The target is the ribonuclease P protein component from Alphaproteobacteria.

Target sequence: MINKIRLRKDFINIQNNGNKNVCSSFIIQSYKNNSHNQPSRFGFTASKKVGGAVVRNKAKRRMRELVYSLKDRFKEFGYDYVLIARKNIVDKKFEDLKKDLNNTLKKMFP

Starting nanobody, numbered sequentially: EVQLVESGGGLVQAGGSLRLSCVASGIILSEGLTAWYRQPPGNERDWVATIKKSKIGYADSVKGRFTVSRDNAKNTLYLQMNSLEPEDTATYYCWDSRKDIWGQGTLVTVSS

The two are predicted to dock like this:
Amino acid sequence: MINKIRLRKDFINIQNNGNKNVCSSFIIQSYKNNSHNQPSRFGFTASKKVGGAVVRNKAKRRMRELVYSLKDRFKEFGYDYVLIARKNIVDKKFEDLKKDLNNTLKKMFP
Amino acid sequence: EVQLVESGGGLVQAGGSLRLSCVASGIILSEGLTAWYRQPPGNERDWVATIKKSKIGYADSVKGRFTVSRDNAKNTLYLQMNSLEPEDTATYYCWDSRKDIWGQGTLVTVSS
Repeated sequence: MINKIRLRKDFINIQNNGNKNVCSSFIIQSYKNNSHNQPSRFGFTASKKVGGAVVRNKAKRRMRELVYSLKDRFKEFGYDYVLIARKNIVDKKFEDLKKDLNNTLKKMFP
Repeated sequence: EVQLVESGGGLVQAGGSLRLSCVASGIILSEGLTAWYRQPPGNERDWVATIKKSKIGYADSVKGRFTVSRDNAKNTLYLQMNSLEPEDTATYYCWDSRKDIWGQGTLVTVSS
């Protein structure tokens, strides 16, 4: 995603003030920011609990691809989204991850 | 193949005007969200303006001075930049959210 969340303060703000939706393989934090006409931003994180550096990079890549596959389901403006990897994201079938994300987004944006 | 090609950059004195163009091929700009970004020397890319259908948005720093528009027949995005300031010096990029595609950029230098 082109409009990345880059500043640590922004990740902390989203963690503290955003909504949290938990799936088995990832967590989505969402925060409606005050920049109503700015394109939504995305951040991807994976802690050491997920694995070593290679595993964490694979997890981040899978989450980026997942978001891209359902890009039309995200709000295009005014949101900050952080996807946080959980340990089984690298092994779960992509089609199942896609289903989980789609269901989560339906709950977030009926 | 999707391509975005920016043009219209150059050297201009403060208070001047420039019009940037972004010609798209392989994608129809009127059907999606497109935007202008800029990267000042030594800094990160910043959002400038967005257009989707009739919805248009501007960063506070350019509001009232810049105007984004689109020519659907030419599949071209425009950025009219007026009352330019030295702080507007940057490489300007065209972007489409659907394909996450960037152009090569066009350099705008505003001298005082």

All structures and binding effects described here were computed, and none was measured.

The first design changed R to K at position 98 in the nanobody's CDR3, where the arginine's backbone hydrogen-bonded to target Y68. Predicted binding was essentially unchanged, so the starting design remained the incumbent. The lysine made no lasting contact, while binder I56 gained a backbone hydrogen bond to target N37. The arginine side chain was probably contributing little.

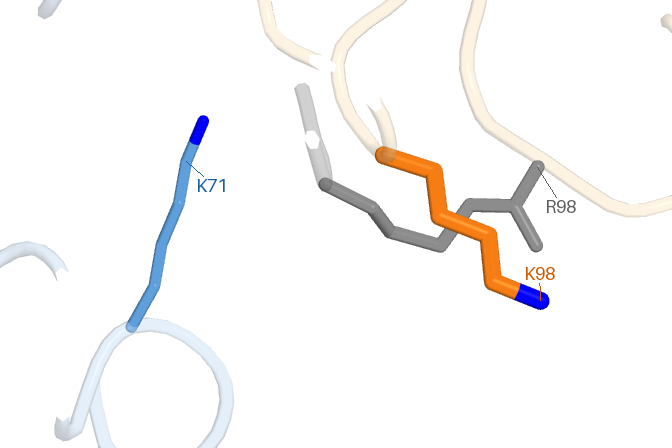
R to K at position 98 near target K71, with the old side chain in gray, the new one in orange and the target in blue. Throughout, dashed lines are the polar contacts of just the one model drawn; some don't hold up in repeat predictions, and the text doesn't count them.

Next came D to I at position 100, also in CDR3. The aspartate lay against target M1 and I2 and hydrogen-bonded to the I2 backbone. The mutation was predicted to be harmful and was dropped. The complex could not be modelled reliably, but isoleucine may have given up the hydrogen bond without reaching anything that made up for it.

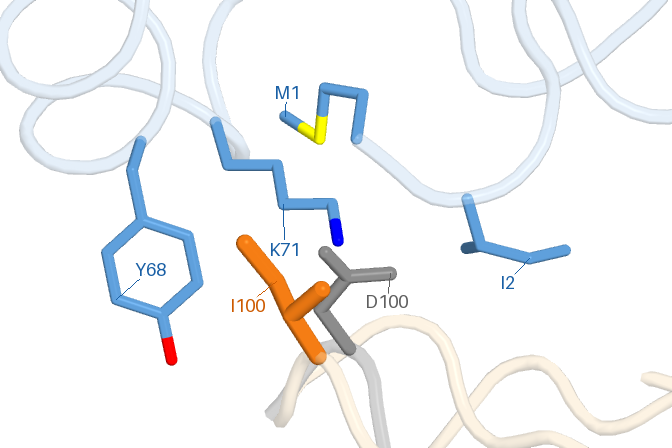
D to I at position 100, overlaid on the earlier design's pose, with target M1, I2, Y68 and K71.

The same aspartate, with its contacts to target M1 and I2, was then mutated D to W at position 100. This design was a better predicted binder and became the incumbent. The tryptophan nestled against target I2, F42, V67, Y68 and K71. Binder S97 traded a backbone hydrogen bond to target K71 for a hydrogen bond to E76, and binder K52 fitted less closely against E76. Since isoleucine had not helped, the gain probably came from a broad ring spanning this largely hydrophobic patch, rather than from hydrophobicity alone.

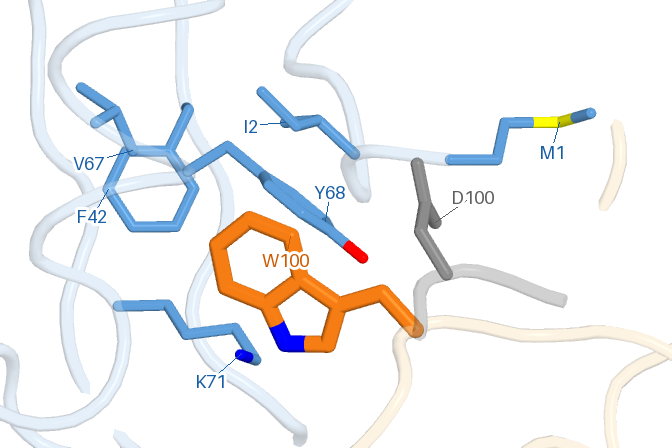
D to W at position 100, with target M1, I2, F42, V67, Y68 and K71.

In CDR2, I to V at position 56 shortened a residue whose backbone hydrogen-bonded to target N37. The mutation was predicted to be harmless, and the incumbent stayed. Valine only grazed N37, which suggested that the bond mattered little.

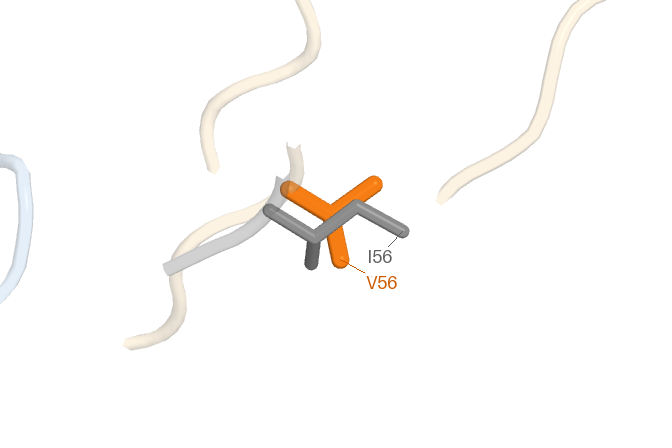
I to V at position 56, with no target residue near enough to show.

W to N at position 100 replaced the ring lying against target I2, F42, V67, Y68 and K71. It was expected to reduce affinity sharply, so tryptophan was kept. No dependable binding geometry emerged. A small polar amide presumably could not cover the nonpolar surface that the ring had buried.

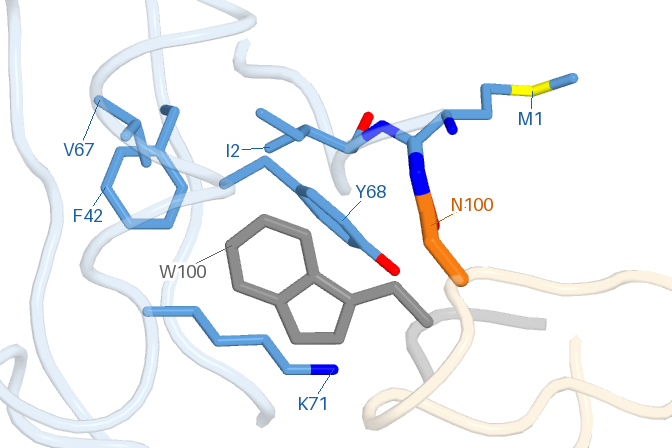
W to N at position 100, with target M1, I2, F42, V67, Y68 and K71.

The CDR2 lysine that formed a salt bridge with target E76 was changed next, K to Q at position 52. Predicted affinity stayed about level, and the lysine was retained. Glutamine hydrogen-bonded to E76 instead, so a neutral polar partner apparently served as well as a charged one.

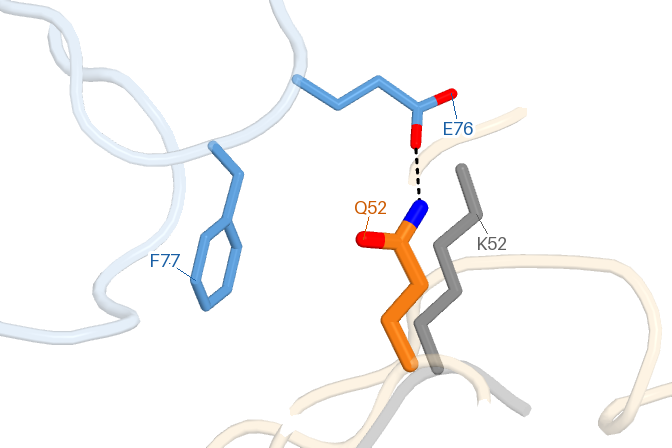
K to Q at position 52, with target E76 and F77.

Back in CDR3, K to R at position 99 altered a residue that only brushed target Y68. The mutation was predicted to be neutral and was not adopted. Arginine was just as peripheral, as might be expected of a like-for-like swap at the edge of an interface.

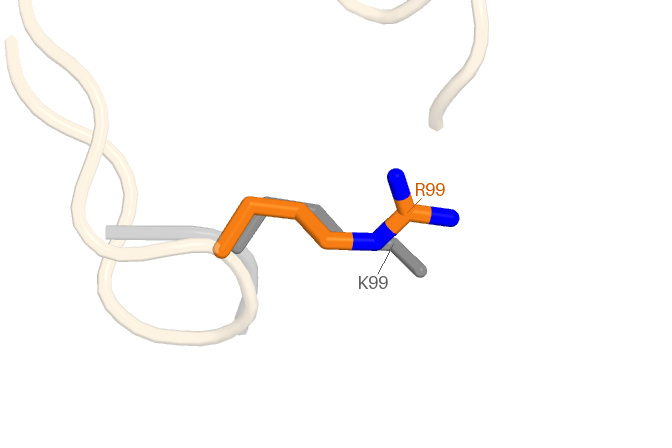
K to R at position 99, with no target residue within drawing range.

In CDR1, L to H at position 33 replaced a leucine resting against target E76 and F77. This was predicted to strengthen binding, and the design took over as the incumbent. Histidine kept the F77 contact and hydrogen-bonded to E76. Binder K52 exchanged its E76 salt bridge for a hydrogen bond to target N37, and binder K55 lost contact with F77. A polar ring likely suited this spot because it could both lie against the phenylalanine and satisfy the carboxylate, which leucine could not do.

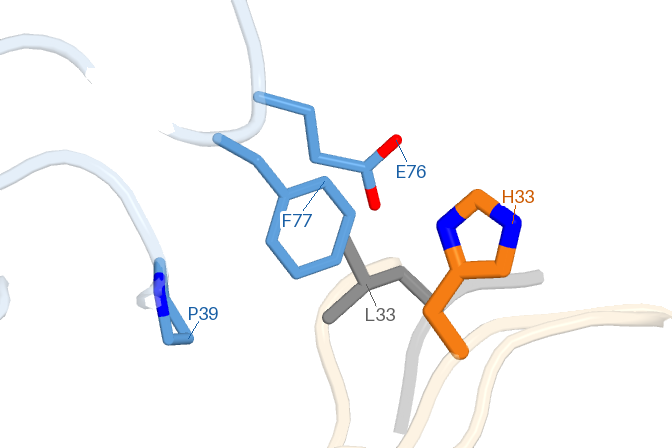
L to H at position 33, with target P39, E76 and F77.

W to D at position 100 then restored the original residue. In the incumbent, the tryptophan covered target I2, F42, V67, Y68 and K71 and shared a backbone-to-backbone hydrogen bond with M1. The reversion was a far poorer predicted binder and was discarded. Its placement on the target was uncertain, but the result suggested that H33 could not compensate for losing the large ring.

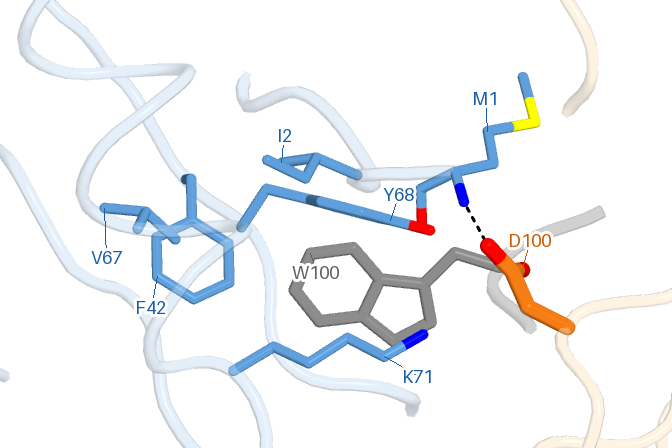
W to D at position 100, with target M1, I2, F42, V67, Y68 and K71.

S to P at position 97 removed a CDR3 serine that touched target E76 and hydrogen-bonded to it. The mutation was predicted to weaken binding, and serine stayed. Proline leaned on target F77 instead, while the hydrogen bonds from binder H33 to target E76 and from the binder R98 backbone to target K71 disappeared. Proline has no hydroxyl and restricts the backbone, so it probably disturbed both the bonding around E76 and the loop's shape.

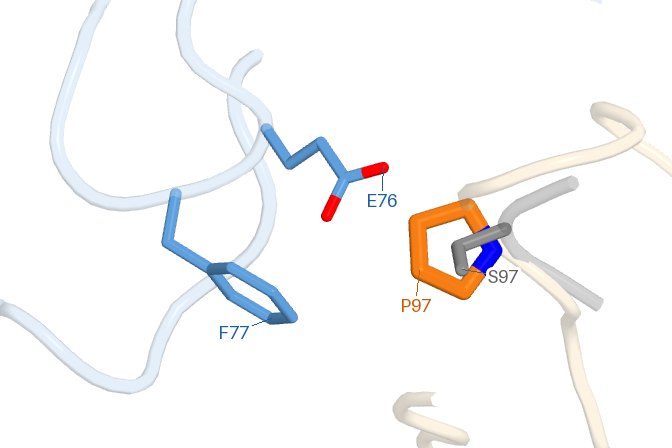
S to P at position 97, with target E76 and F77.

K to Y at position 52 replaced a lysine that now lay against target N37 and F77 and hydrogen-bonded to N37. This was expected to reduce affinity greatly, leaving the incumbent in place. The model gave no trustworthy arrangement to inspect. Because glutamine had been tolerated earlier, the ring's rigid bulk was a likelier cause than the lost charge.

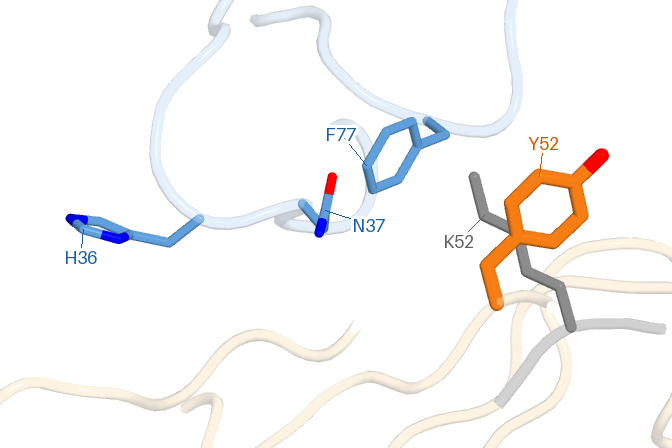
K to Y at position 52, with target H36, N37 and F77.

At the base of CDR3, W to F at position 95 trimmed a ring that contacted target N3 and P39. The mutation was expected to enhance affinity, and this design became the incumbent. Phenylalanine kept both contacts. Binder A35 and S97 now reached target P39, and binder T50 settled against N37, although binder W47 lost P39 and the R98 backbone lost its bond to target K71. The smaller ring may have let its neighbours sit closer to the target.

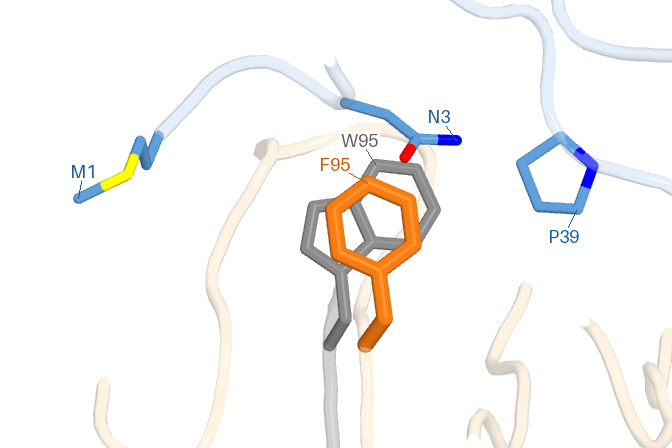
W to F at position 95, with target M1, N3 and P39.

By then the binder's K52 hydrogen-bonded to target N37 and the H36 backbone, and touched F77. With K to R at position 52, predicted binding hardly moved, so lysine stayed. Arginine kept only the F77 contact. Those hydrogen bonds thus seemed dispensable, provided the side chain remained flexible and polar.

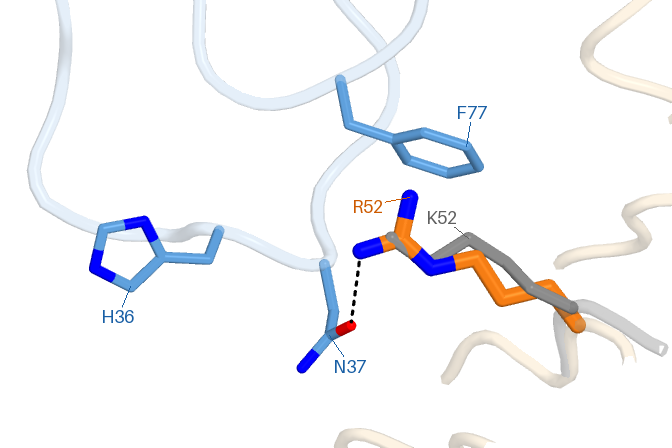
K to R at position 52, with target H36, N37 and F77.

T to L at position 50 changed a CDR2 threonine that sat against target N37 and F77 and hydrogen-bonded to the N37 backbone. It was predicted to be very harmful and was set aside. With no reliable model of the complex, the cause was uncertain, but leucine lacks the hydroxyl and may have been too large for the space.

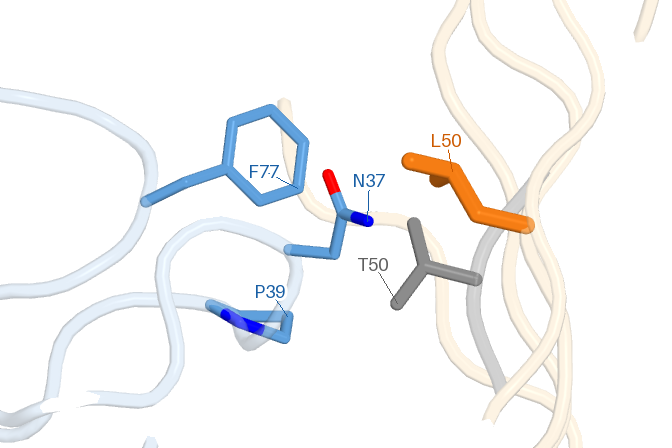
T to L at position 50, with target N37, P39 and F77.

F to I at position 95 exchanged the ring touching target N3 and P39 for a branched side chain. The design was a poorer predicted binder, and phenylalanine was kept. Isoleucine held no persistent contact. Binder Y37 moved against target N3 and binder W47 against P39, but binder A35 lost P39 and binder W102 lost N3. Both aromatic residues had reached these target positions, so a flat ring seemed to matter, with phenylalanine the better fit.

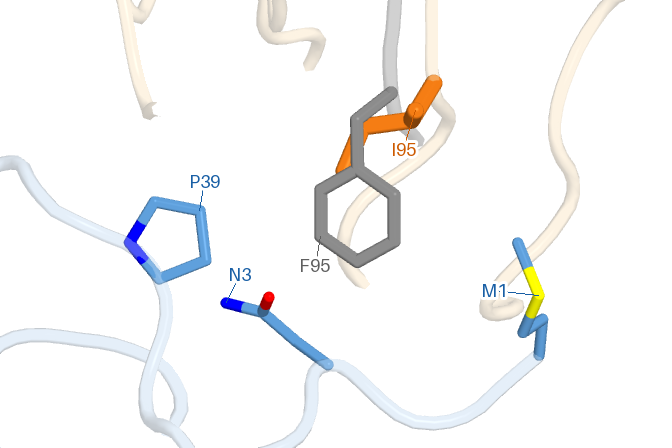
F to I at position 95, with target M1, N3 and P39.

S to Y at position 97 enlarged a serine tucked among target P39, E76 and F77 and hydrogen-bonded to E76. The mutation was predicted to weaken binding severely and was not kept. The binder could not be placed with any certainty. Tyrosine also has a hydroxyl, but it probably held that group too far out and crowded the site.

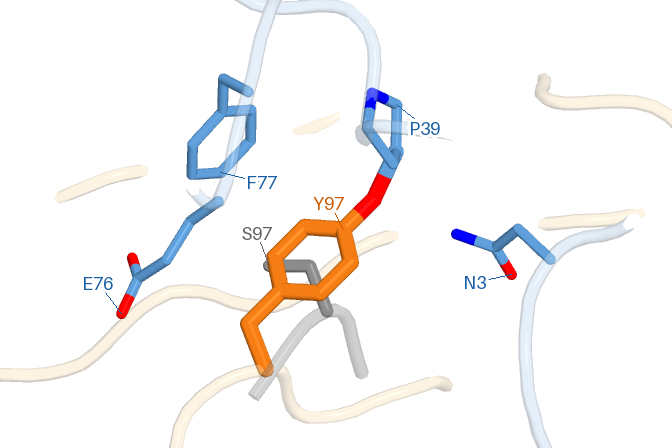
S to Y at position 97, with target N3, P39, E76 and F77.

The best design overall carried L to H at position 33, W to F at position 95 and D to W at position 100. It was a far better predicted binder than the start, though its interface was modelled with only moderate confidence.

Final nanobody: EVQLVESGGGLVQAGGSLRLSCVASGIILSEGHTAWYRQPPGNERDWVATIKKSKIGYADSVKGRFTVSRDNAKNTLYLQMNSLEPEDTATYYCFDSRKWIWGQGTLVTVSS

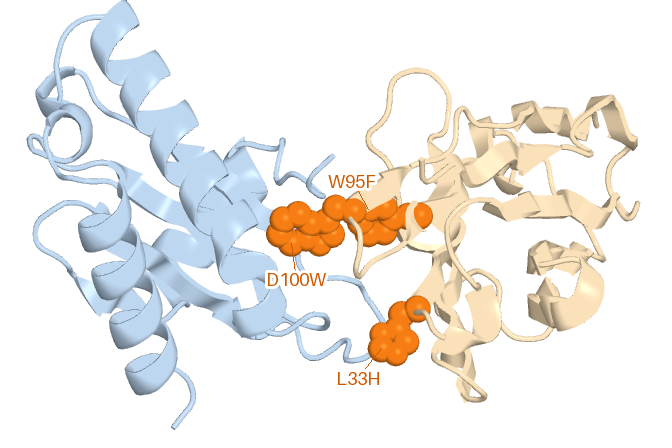
The final complex, with the target in pale blue, the binder in pale orange and the mutated side chains as orange spheres.

For this target, the predictions favored a large aromatic at binder position 100, with tryptophan covering target I2, F42, V67, Y68 and K71. At binder position 95 they favored phenylalanine against target N3 and P39. Around target E76 and F77 they preferred side chains able to hydrogen-bond, namely histidine at binder position 33 and a small serine at 97, with threonine at 50 bonding to the target N37 backbone. Binder position 52 accepted flexible polar residues, and conservative swaps at 56, 98 and 99 made little predicted difference. The models argued against small polar residues or isoleucine at 100, isoleucine at 95, proline at 97, leucine at 50, and tyrosine at 52 or 97.